# Fitting a nanobody to single-stranded DNA-binding protein

The nanobody in this tutorial covers a stretch of β-strands and an adjoining acidic loop on its target, single-stranded DNA-binding protein. The strands offer hydrophobic side chains interspersed with threonines, tyrosines and lysines. All structures and binding outcomes here come from computation, not measurement.

Target sequence: MKYIVSRIERVKKEGKAKETGNPYSLDFTNITVLVPVSDTDQYGSKETTYQYGSADNFAKLDALRGKLPCEVEMDLGIEMDKYGNPKTVFTDVKLPQAIKA

Starting nanobody: QVQLQESGGGLVQAGGSLRLSCAASEHYSSIETMGWFRQAPGKEREFVAAIEWHVGIPYYADSVKGRFTISRDNAKRTQYLQMSSLKPEDTAVYYCAASLSNSLGTYPENYDYWGQGTQVTVSS

Structure prediction before any mutation:
Amino acid sequence: MKYIVSRIERVKKEGKAKETGNPYSLDFTNITVLVPVSDTDQYGSKETTYQYGSADNFAKLDALRGKLPCEVEMDLGIEMDKYGNPKTVFTDVKLPQAIKA
Amino acid sequence: QVQLQESGGGLVQAGGSLRLSCAASEHYSSIETMGWFRQAPGKEREFVAAIEWHVGIPYYADSVKGRFTISRDNAKRTQYLQMSSLKPEDTAVYYCAASLSNSLGTYPENYDYWGQGTQVTVSS
């Protein structure tokens, strides 16, 4: 499906929670897209953000630098978190092949 | 504040079908997920299905997978639960729920807003 991508973020951070002292680790790529809103009280678009794998996936999107906002072919799917809860994420991003360009 | 109103419950024979609807209020909201839970007498509220609001990605409890279909109409701010091949075990009060998170939570505490419930009774 095609989405208008407005922002791509890398998040890779470790530390300890201030209240508990428990270690935490953040390791993901965020893709923010424009989704249409249209109902009796609104129209236009809003931003919504889905994860796309780990922070390592950030580099896979380098062909998009300087080109946002733009239309990108991507797939949404469901992945389970470590507690067994489903989460909606981007599972595939289709970019032009750099070698064939 | 979001207000949720369920409709479409009733009495149906085993093997039959029902369609539940749940409309969200007209005031401004940032709903990202809607879902259905059910509660039978003497049991805890259990997850049935959820739908991601913008694209419509569904998720189902194993007990209803293949028999129930969740869908939504963004323009009407309404979600639907099409229930088919109903069994007496599906008898419960069905609750509409909505969340400001796009996580498809399967626990009641994952949801911010709740309807008052609609009774579904499946006779043998």
């Amino acid at each position: 499906m095609k989405y208008i991508v407005s922002r791509i973020e890398r998040v890779k951070k470790e530390g300890k929670a201030k209240e508990t002292g428990n270690p935490y680790s953040l390791d993901f790529t965020n893709i923010t897209v424009l989704v249409p809103v249209s109902d009796t009280d609104q129209y236009g678009s809003k931003e919504t953000t889905y994860q796309y794998g780990s922070a390592d996936n950030f580099a896979k999107l380098d062909a998009l630098r300087g080109k946002l906002p733009c239309e990108v072919e991507m797939d949404l799917g469901i992945e389970m978190d470590k507690y067994g809860n489903p989460k909606t994420v981007f599972t595939d991003v289709k970019l032009p092949q750099a070698i064939k360009a | 504040q979001v207000q949720l109103q369920e409709s479409g419950g009733g009495l149906v024979q085993a093997g039959g079908s029902l369609r539940l609807s749940c409309a969200a209020s007209e005031h401004y909201s940032s709903i990202e997920t809607m879902g259905w839970f059910r509660q039978a007498p003497g049991k805890e509220r259990e997850f049935v299905a959820a739908i991601e609001w913008h694209v419509g990605i569904p998720y189902y409890a194993d007990s209803v997978k293949g028999r129930f279909t969740i869908s939504r109409d963004n323009a009407k701010r309404t979600q639907y639960l099409q229930m088919s091949s109903l069994k007496p075990e599906d008898t419960a009060v069905y609750y509409c729920a909505a969340s400001l998170s796009n996580s498809l939570g399967t626990y009641p505490e994952n949801y911010d807003y709740w309807g008052q419930g609609t009774q579904v009774t499946v006779s043998s």

Numbering runs sequentially along each chain and follows no antibody scheme. Initially, Glu32 in the nanobody's CDR1 loop forms a salt bridge with target Lys46, CDR2 lies across the strands, and CDR3 gathers around target Pro86. Each variant edits the template, meaning the best nanobody so far.

## 1. Positions 103 and 104

What happens with valine in place of Ser103 and histidine in place of Leu104?

Prediction: The variant is expected to be a weaker binder, so the template stays. Valine lacks the hydroxyl that bonds serine to the backbone of target Pro86. Histidine still rests on that proline but loses leucine's backbone hydrogen bond to it and its contact with target Ile78.

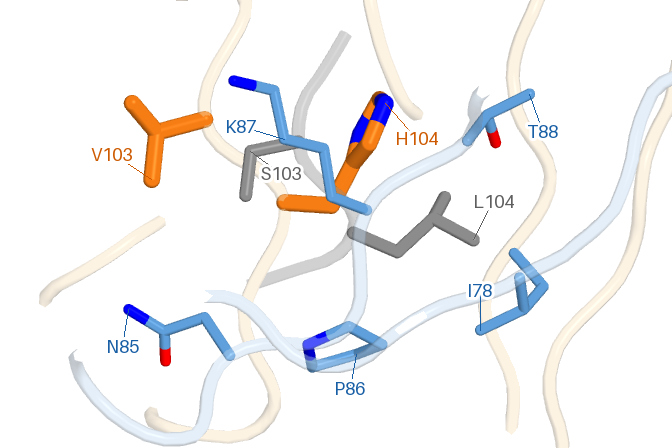
Histidine in place of Leu104 and valine in place of Ser103 near target Ile78 and Pro86, with old side chains gray, new ones orange and target residues blue. Each close-up shows one of several predicted models, with close polar atoms joined by dashes; the discussion ignores those that don't recur across predictions.

## 2. Positions 102 and 103

What about tyrosine in place of Asn102 and threonine in place of Ser103?

Prediction: These edits are predicted to impair binding and are dropped. Hydrogen bonds to the target backbone at Thr49 and Pro86 disappear. The tyrosine lies against target Thr48 instead of Tyr50, apparently too little compensation.

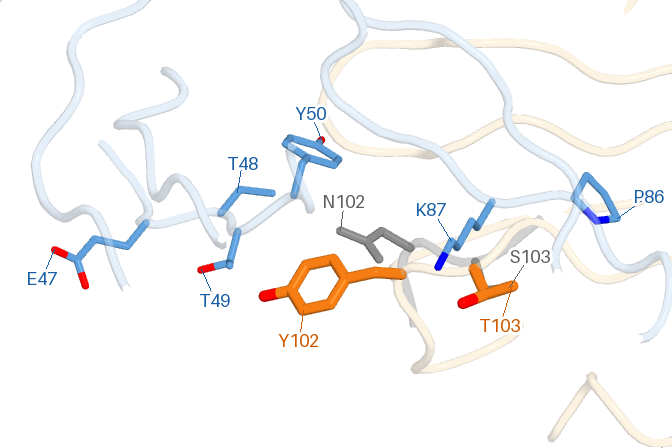
Tyrosine in place of Asn102 and threonine in place of Ser103, near target Thr48, Thr49 and Pro86.

## 3. Positions 27 and 59

How do threonine in place of His27 and phenylalanine in place of Tyr59 fare?

Prediction: Binding is expected to stay about the same, and the template is retained. Position 27 only grazes the target's acidic loop either way. Phenylalanine keeps the contacts with target Ile78 and Pro86 and adds Met80, suggesting that tyrosine's hydroxyl is dispensable.

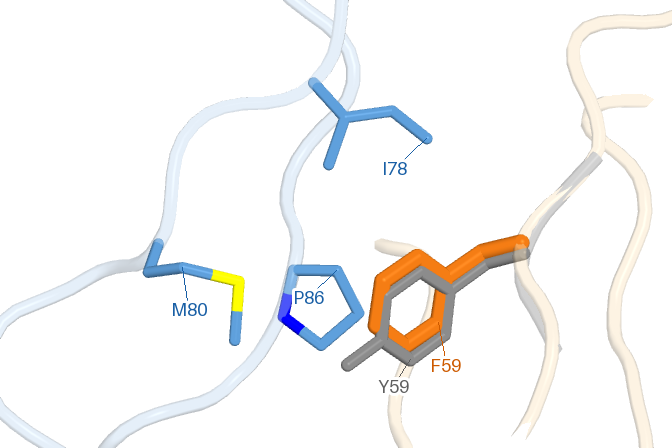
Phenylalanine in place of Tyr59, near target Ile78, Met80 and Pro86.

## 4. Positions 29, 54, 103 and 107

What follows from leucine in place of both Ser29 and Ser103, asparagine in place of His54 and lysine in place of Tyr107?

Prediction: The set is predicted to improve binding, and this variant becomes the template. Asn54 keeps histidine's packing against target Val35, Lys46 and Thr48 while adding hydrogen bonds to the latter two. Leu29 settles against target Gln42, Leu103 trades a hydrogen bond for contact with target Lys87, and position 107 lets go of target Asn85. The new hydrogen bonds may explain the gain, but no edit is tested alone.

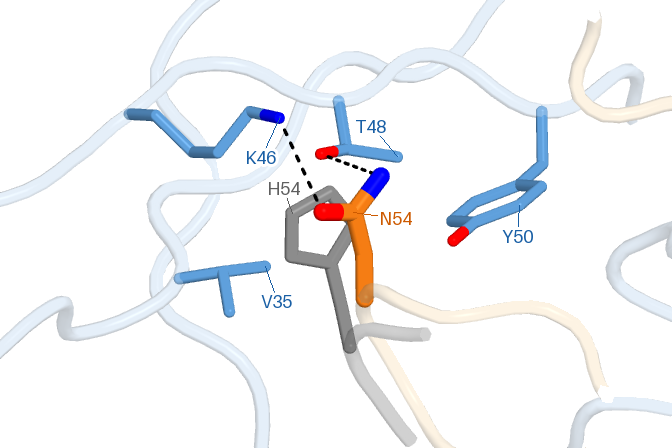
Asparagine in place of His54, near target Val35, Lys46 and Thr48.

## 5. Positions 58 and 59

What do serine in place of Pro58 and threonine in place of Tyr59 do?

Prediction: They are predicted to impair binding greatly and are discarded. Position 58 still only skims target Ile78, while threonine seems too short to replace the ring against target Pro86. Removing proline may also loosen CDR2.

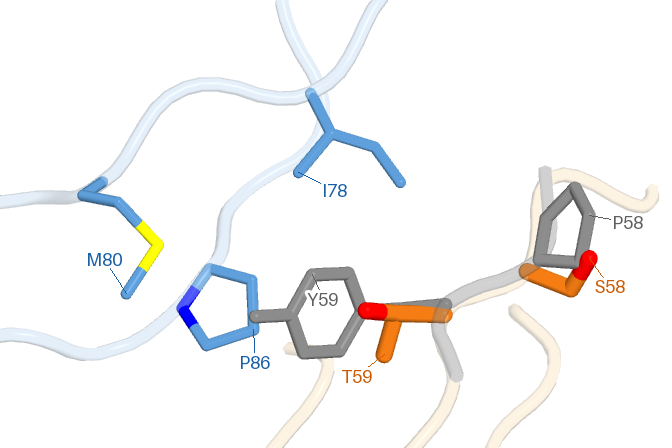
Threonine in place of Tyr59 and serine in place of Pro58, near target Ile78 and Pro86.

## 6. Positions 31 and 103

How does the template respond to threonine in place of Ile31 and phenylalanine in place of Leu103?

Prediction: A much weaker binder is expected, so neither edit is kept. Position 31 loses its faint contact with target Lys46, and position 103 shifts from target Lys87 to Asn85. The nanobody's Leu104 loses its backbone bond to target Pro86, perhaps because the neighboring ring displaces CDR3.

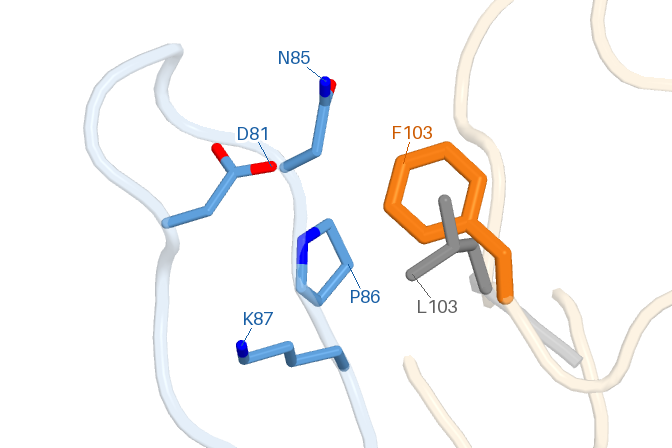
Phenylalanine in place of Leu103, near target Asn85, Pro86 and Lys87.

## 7. Positions 29, 31, 54 and 104

What comes of asparagine in place of Leu29, glutamine in place of Ile31, leucine in place of Asn54 and tyrosine in place of Leu104?

Prediction: The combination is predicted to impair binding severely, and the template stands. No reliable bound arrangement emerges, so the new contacts are unknown. Leucine's side chain cannot make asparagine's hydrogen bonds to target Lys46 and Thr48, which may contribute.

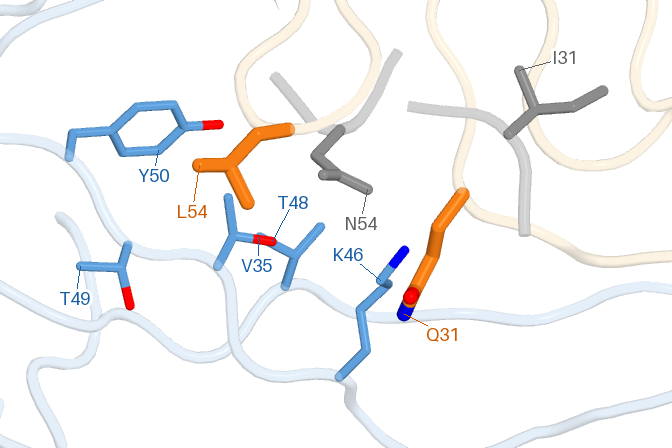
Leucine in place of Asn54 and glutamine in place of Ile31, overlaid on the template's pose near target Lys46 and Thr48.

## 8. Positions 54 and 103

What about glutamate in place of Asn54 and tyrosine in place of Leu103?

Prediction: This variant is expected to be a far weaker binder and is set aside. Glu54 forms a salt bridge with target Lys46 but gives up Val35 and Thr48. Tyr103 leaves target Lys87 without finding another partner, and the backbone bond from nanobody Leu104 again disappears. One charge pair apparently cannot offset these losses.

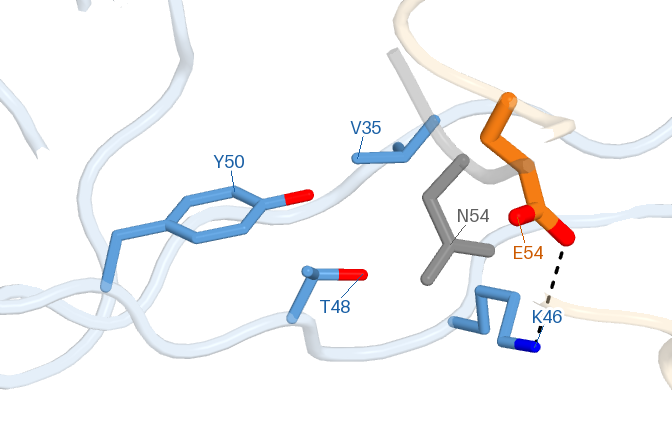
Glutamate in place of Asn54, near target Val35, Lys46 and Thr48.

## 9. Positions 54 and 104

How do tyrosine in place of Asn54 and proline in place of Leu104 fare?

Prediction: They are predicted to impair binding sharply and are not kept. The nanobody cannot be placed with confidence. Tyrosine may crowd the site by target Lys46 and Thr48, while proline, rigid and lacking an amide hydrogen, could disrupt backbone pairing with target Pro86.

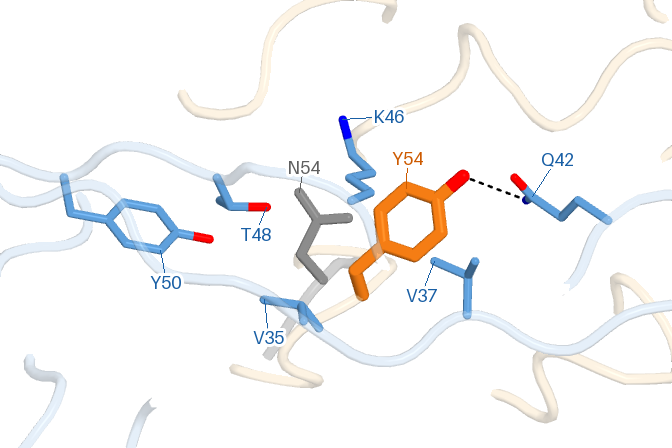
Tyrosine in place of Asn54, near target Val35, Lys46 and Thr48.

## 10. Positions 29, 31 and 52

What happens with serine in place of Leu29, valine in place of Ile31 and aspartate in place of Glu52?

Prediction: The variant is expected to be a stronger binder and becomes the template. Asp52 retains the hydrogen bond and packing with target Tyr50 and adds a bond to Thr88, so the shorter acid may fit better between these hydroxyls. Position 29 leaves target Gln42, and both Ser29 and Val31 gain backbone hydrogen bonds with target Lys46. Any of these changes could contribute.

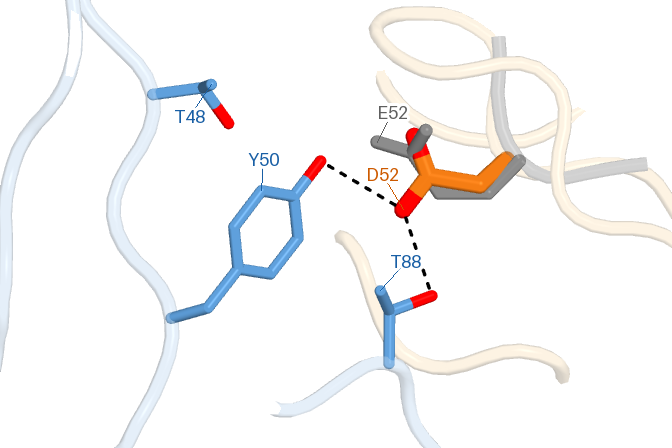
Aspartate in place of Glu52, near target Tyr50 and Thr88.

## 11. Positions 54 and 104

What do glutamine in place of Asn54 and serine in place of Leu104 do?

Prediction: A far weaker binder is expected, leaving the template unchanged. The modelled complex is too uncertain to show contacts. Glutamine may carry its amide too far for target Lys46 and Thr48, and serine offers little to cover target Ile78 and Pro86.

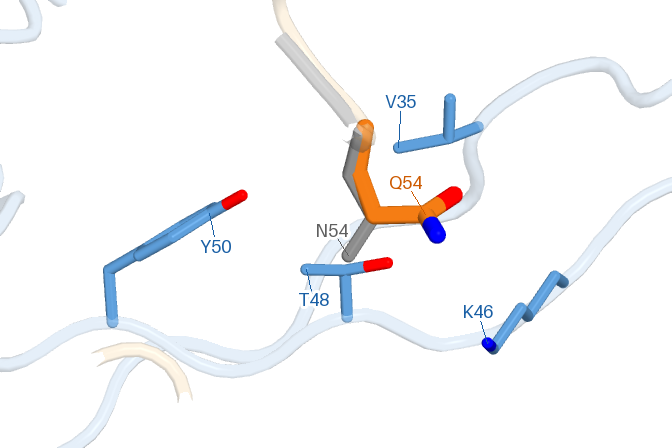
Glutamine in place of Asn54, near target Lys46 and Thr48.

## 12. Positions 29, 52, 55 and 57

What follows from proline in place of Ser29, lysine in place of Asp52, isoleucine in place of Val55 and valine in place of Ile57?

Prediction: These edits are predicted to impair binding greatly, and all are dropped. With no dependable pose, the cause is open. Reversing the charge that faces target Tyr50 and Thr88 seems more disruptive than the conservative swaps beside target Leu76, though proline could also distort CDR1.

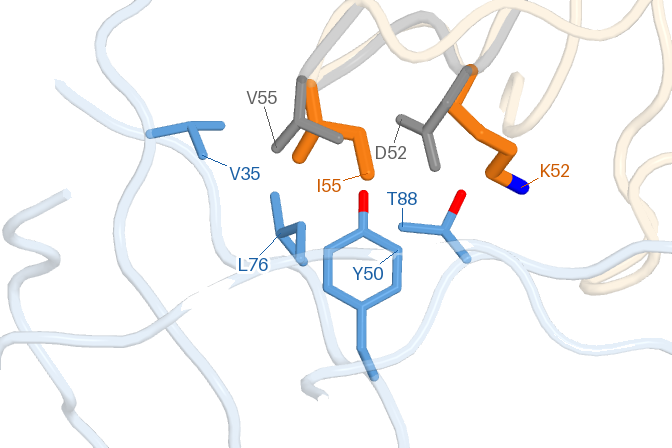
Isoleucine in place of Val55 and lysine in place of Asp52, overlaid on the template's pose near target Tyr50, Leu76 and Thr88.

## 13. Positions 52 and 104

What about glutamate in place of Asp52 and phenylalanine in place of Leu104?

Prediction: The variant is expected to be a much weaker binder, so the template holds. Glu52 keeps target Tyr50 but loses the bond to Thr88, while phenylalanine preserves leucine's contacts. Nanobody Asn54 and Leu103 lose packing against target Lys46 and Asn85, respectively. These modest changes only partly explain so large a drop.

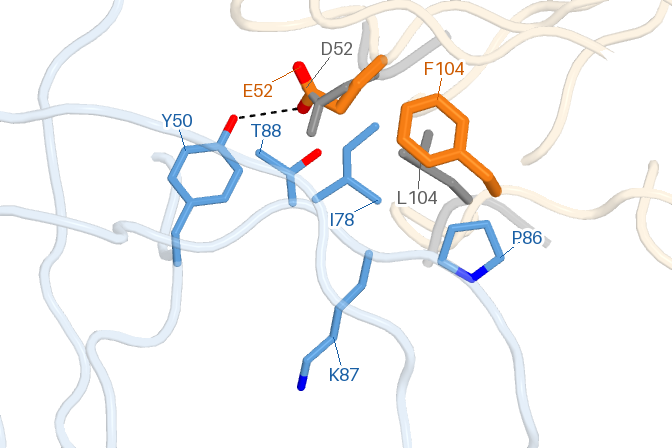
Phenylalanine in place of Leu104 and glutamate in place of Asp52, near target Tyr50, Pro86 and Thr88.

## 14. Positions 54, 55 and 103

What comes of phenylalanine in place of both Asn54 and Val55, with asparagine in place of Leu103?

Prediction: The set is predicted to impair binding and is left behind. Phe55 reaches beyond target Tyr50 and Leu76 to Tyr3, Val33 and Val35. However, position 54 loses its hydrogen bonds, position 103 leaves target Asn85, and bonds to target Asp39 and Thr88 vanish elsewhere. The extra hydrophobic contact seems not to repay these losses.

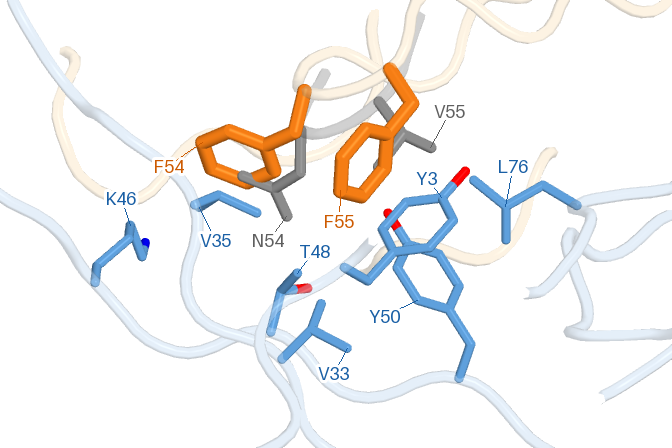
Phenylalanine in place of both Val55 and Asn54, near target Tyr3, Val35 and Thr48.

## 15. Positions 57 and 101

How do asparagine in place of Ile57 and arginine in place of Ser101 fare?

Prediction: They are predicted to improve binding, and both enter the template. Asn57 stays against target Leu76, gives up Ile78, and hydrogen-bonds to target Thr88 and the backbone of Gly77. Position 101 has no lasting target contact before or after, so asparagine is the likelier contributor, although the edits are not separated.

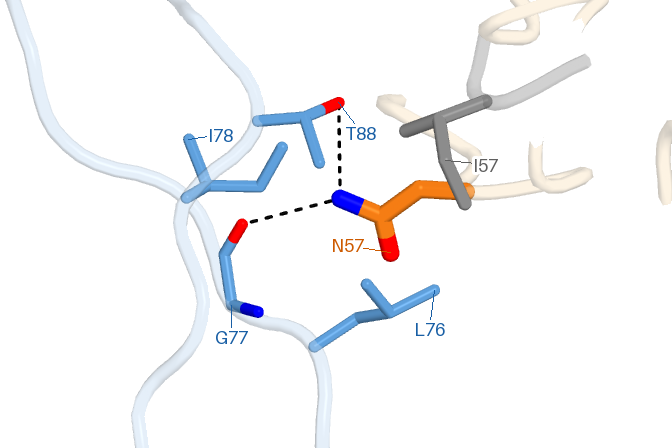
Asparagine in place of Ile57, near target Leu76, Gly77 and Thr88.

## 16. Positions 52 and 104

What happens with phenylalanine in place of both Asp52 and Leu104?

Prediction: The variant is expected to be a far weaker binder and is not adopted. No trustworthy pose is found. A nonpolar ring cannot replace aspartate's hydrogen bonds to target Tyr50 and Thr88, and extra bulk beside target Pro86 may add to the cost.

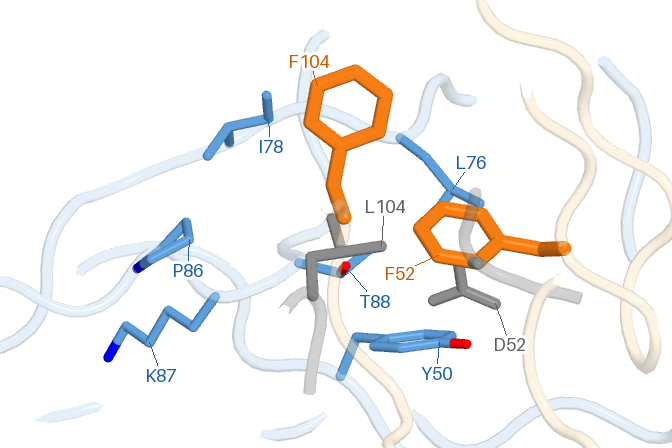
Phenylalanine in place of both Leu104 and Asp52, near target Tyr50, Pro86 and Thr88.

## What this target wants

The best design is variant 15, which also inherits edits from variants 4 and 10. It is expected to be a far stronger binder than the starting nanobody, and its interface is modelled with confidence.

Final nanobody: QVQLQESGGGLVQAGGSLRLSCAASEHYSSVETMGWFRQAPGKEREFVAAIDWNVGNPYYADSVKGRFTISRDNAKRTQYLQMSSLKPEDTAVYYCAASLRNLLGTKPENYDYWGQGTQVTVSS

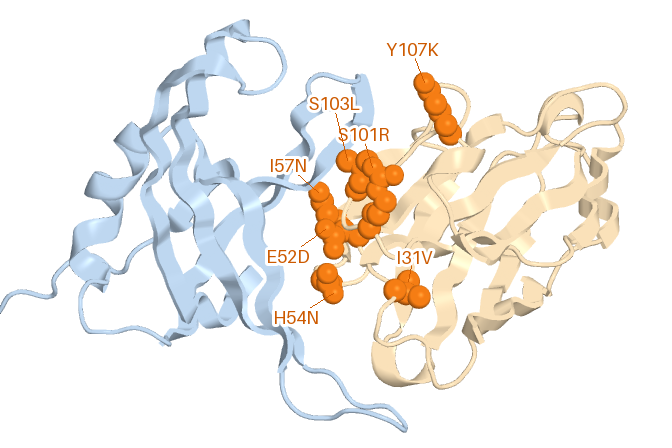
The whole final complex, with the target pale blue, the nanobody pale orange and side chains that differ from the start as orange spheres.

The predictions favor short polar side chains in CDR2: Asp52 for target Tyr50 and Thr88, Asn54 for target Lys46 and Thr48, and Asn57 for target Gly77 and Thr88. Around these they favor hydrophobic cover, with Val55 against target Tyr3, Tyr50 and Leu76, and an aromatic ring at position 59 over target Ile78, Met80 and Pro86. In CDR3, Leu103 rests on target Asn85, while Leu104 holds target Pro86 through packing and a backbone hydrogen bond. In CDR1, Glu32 keeps its salt bridge with target Lys46.

The predictions disfavor a positive or aromatic residue at nanobody position 52, longer or nonpolar replacements for Asn54, loss of the ring at 59, aromatics at 103 and replacement of Leu104. Because every variant combines edits, these preferences remain inferences about the individual positions.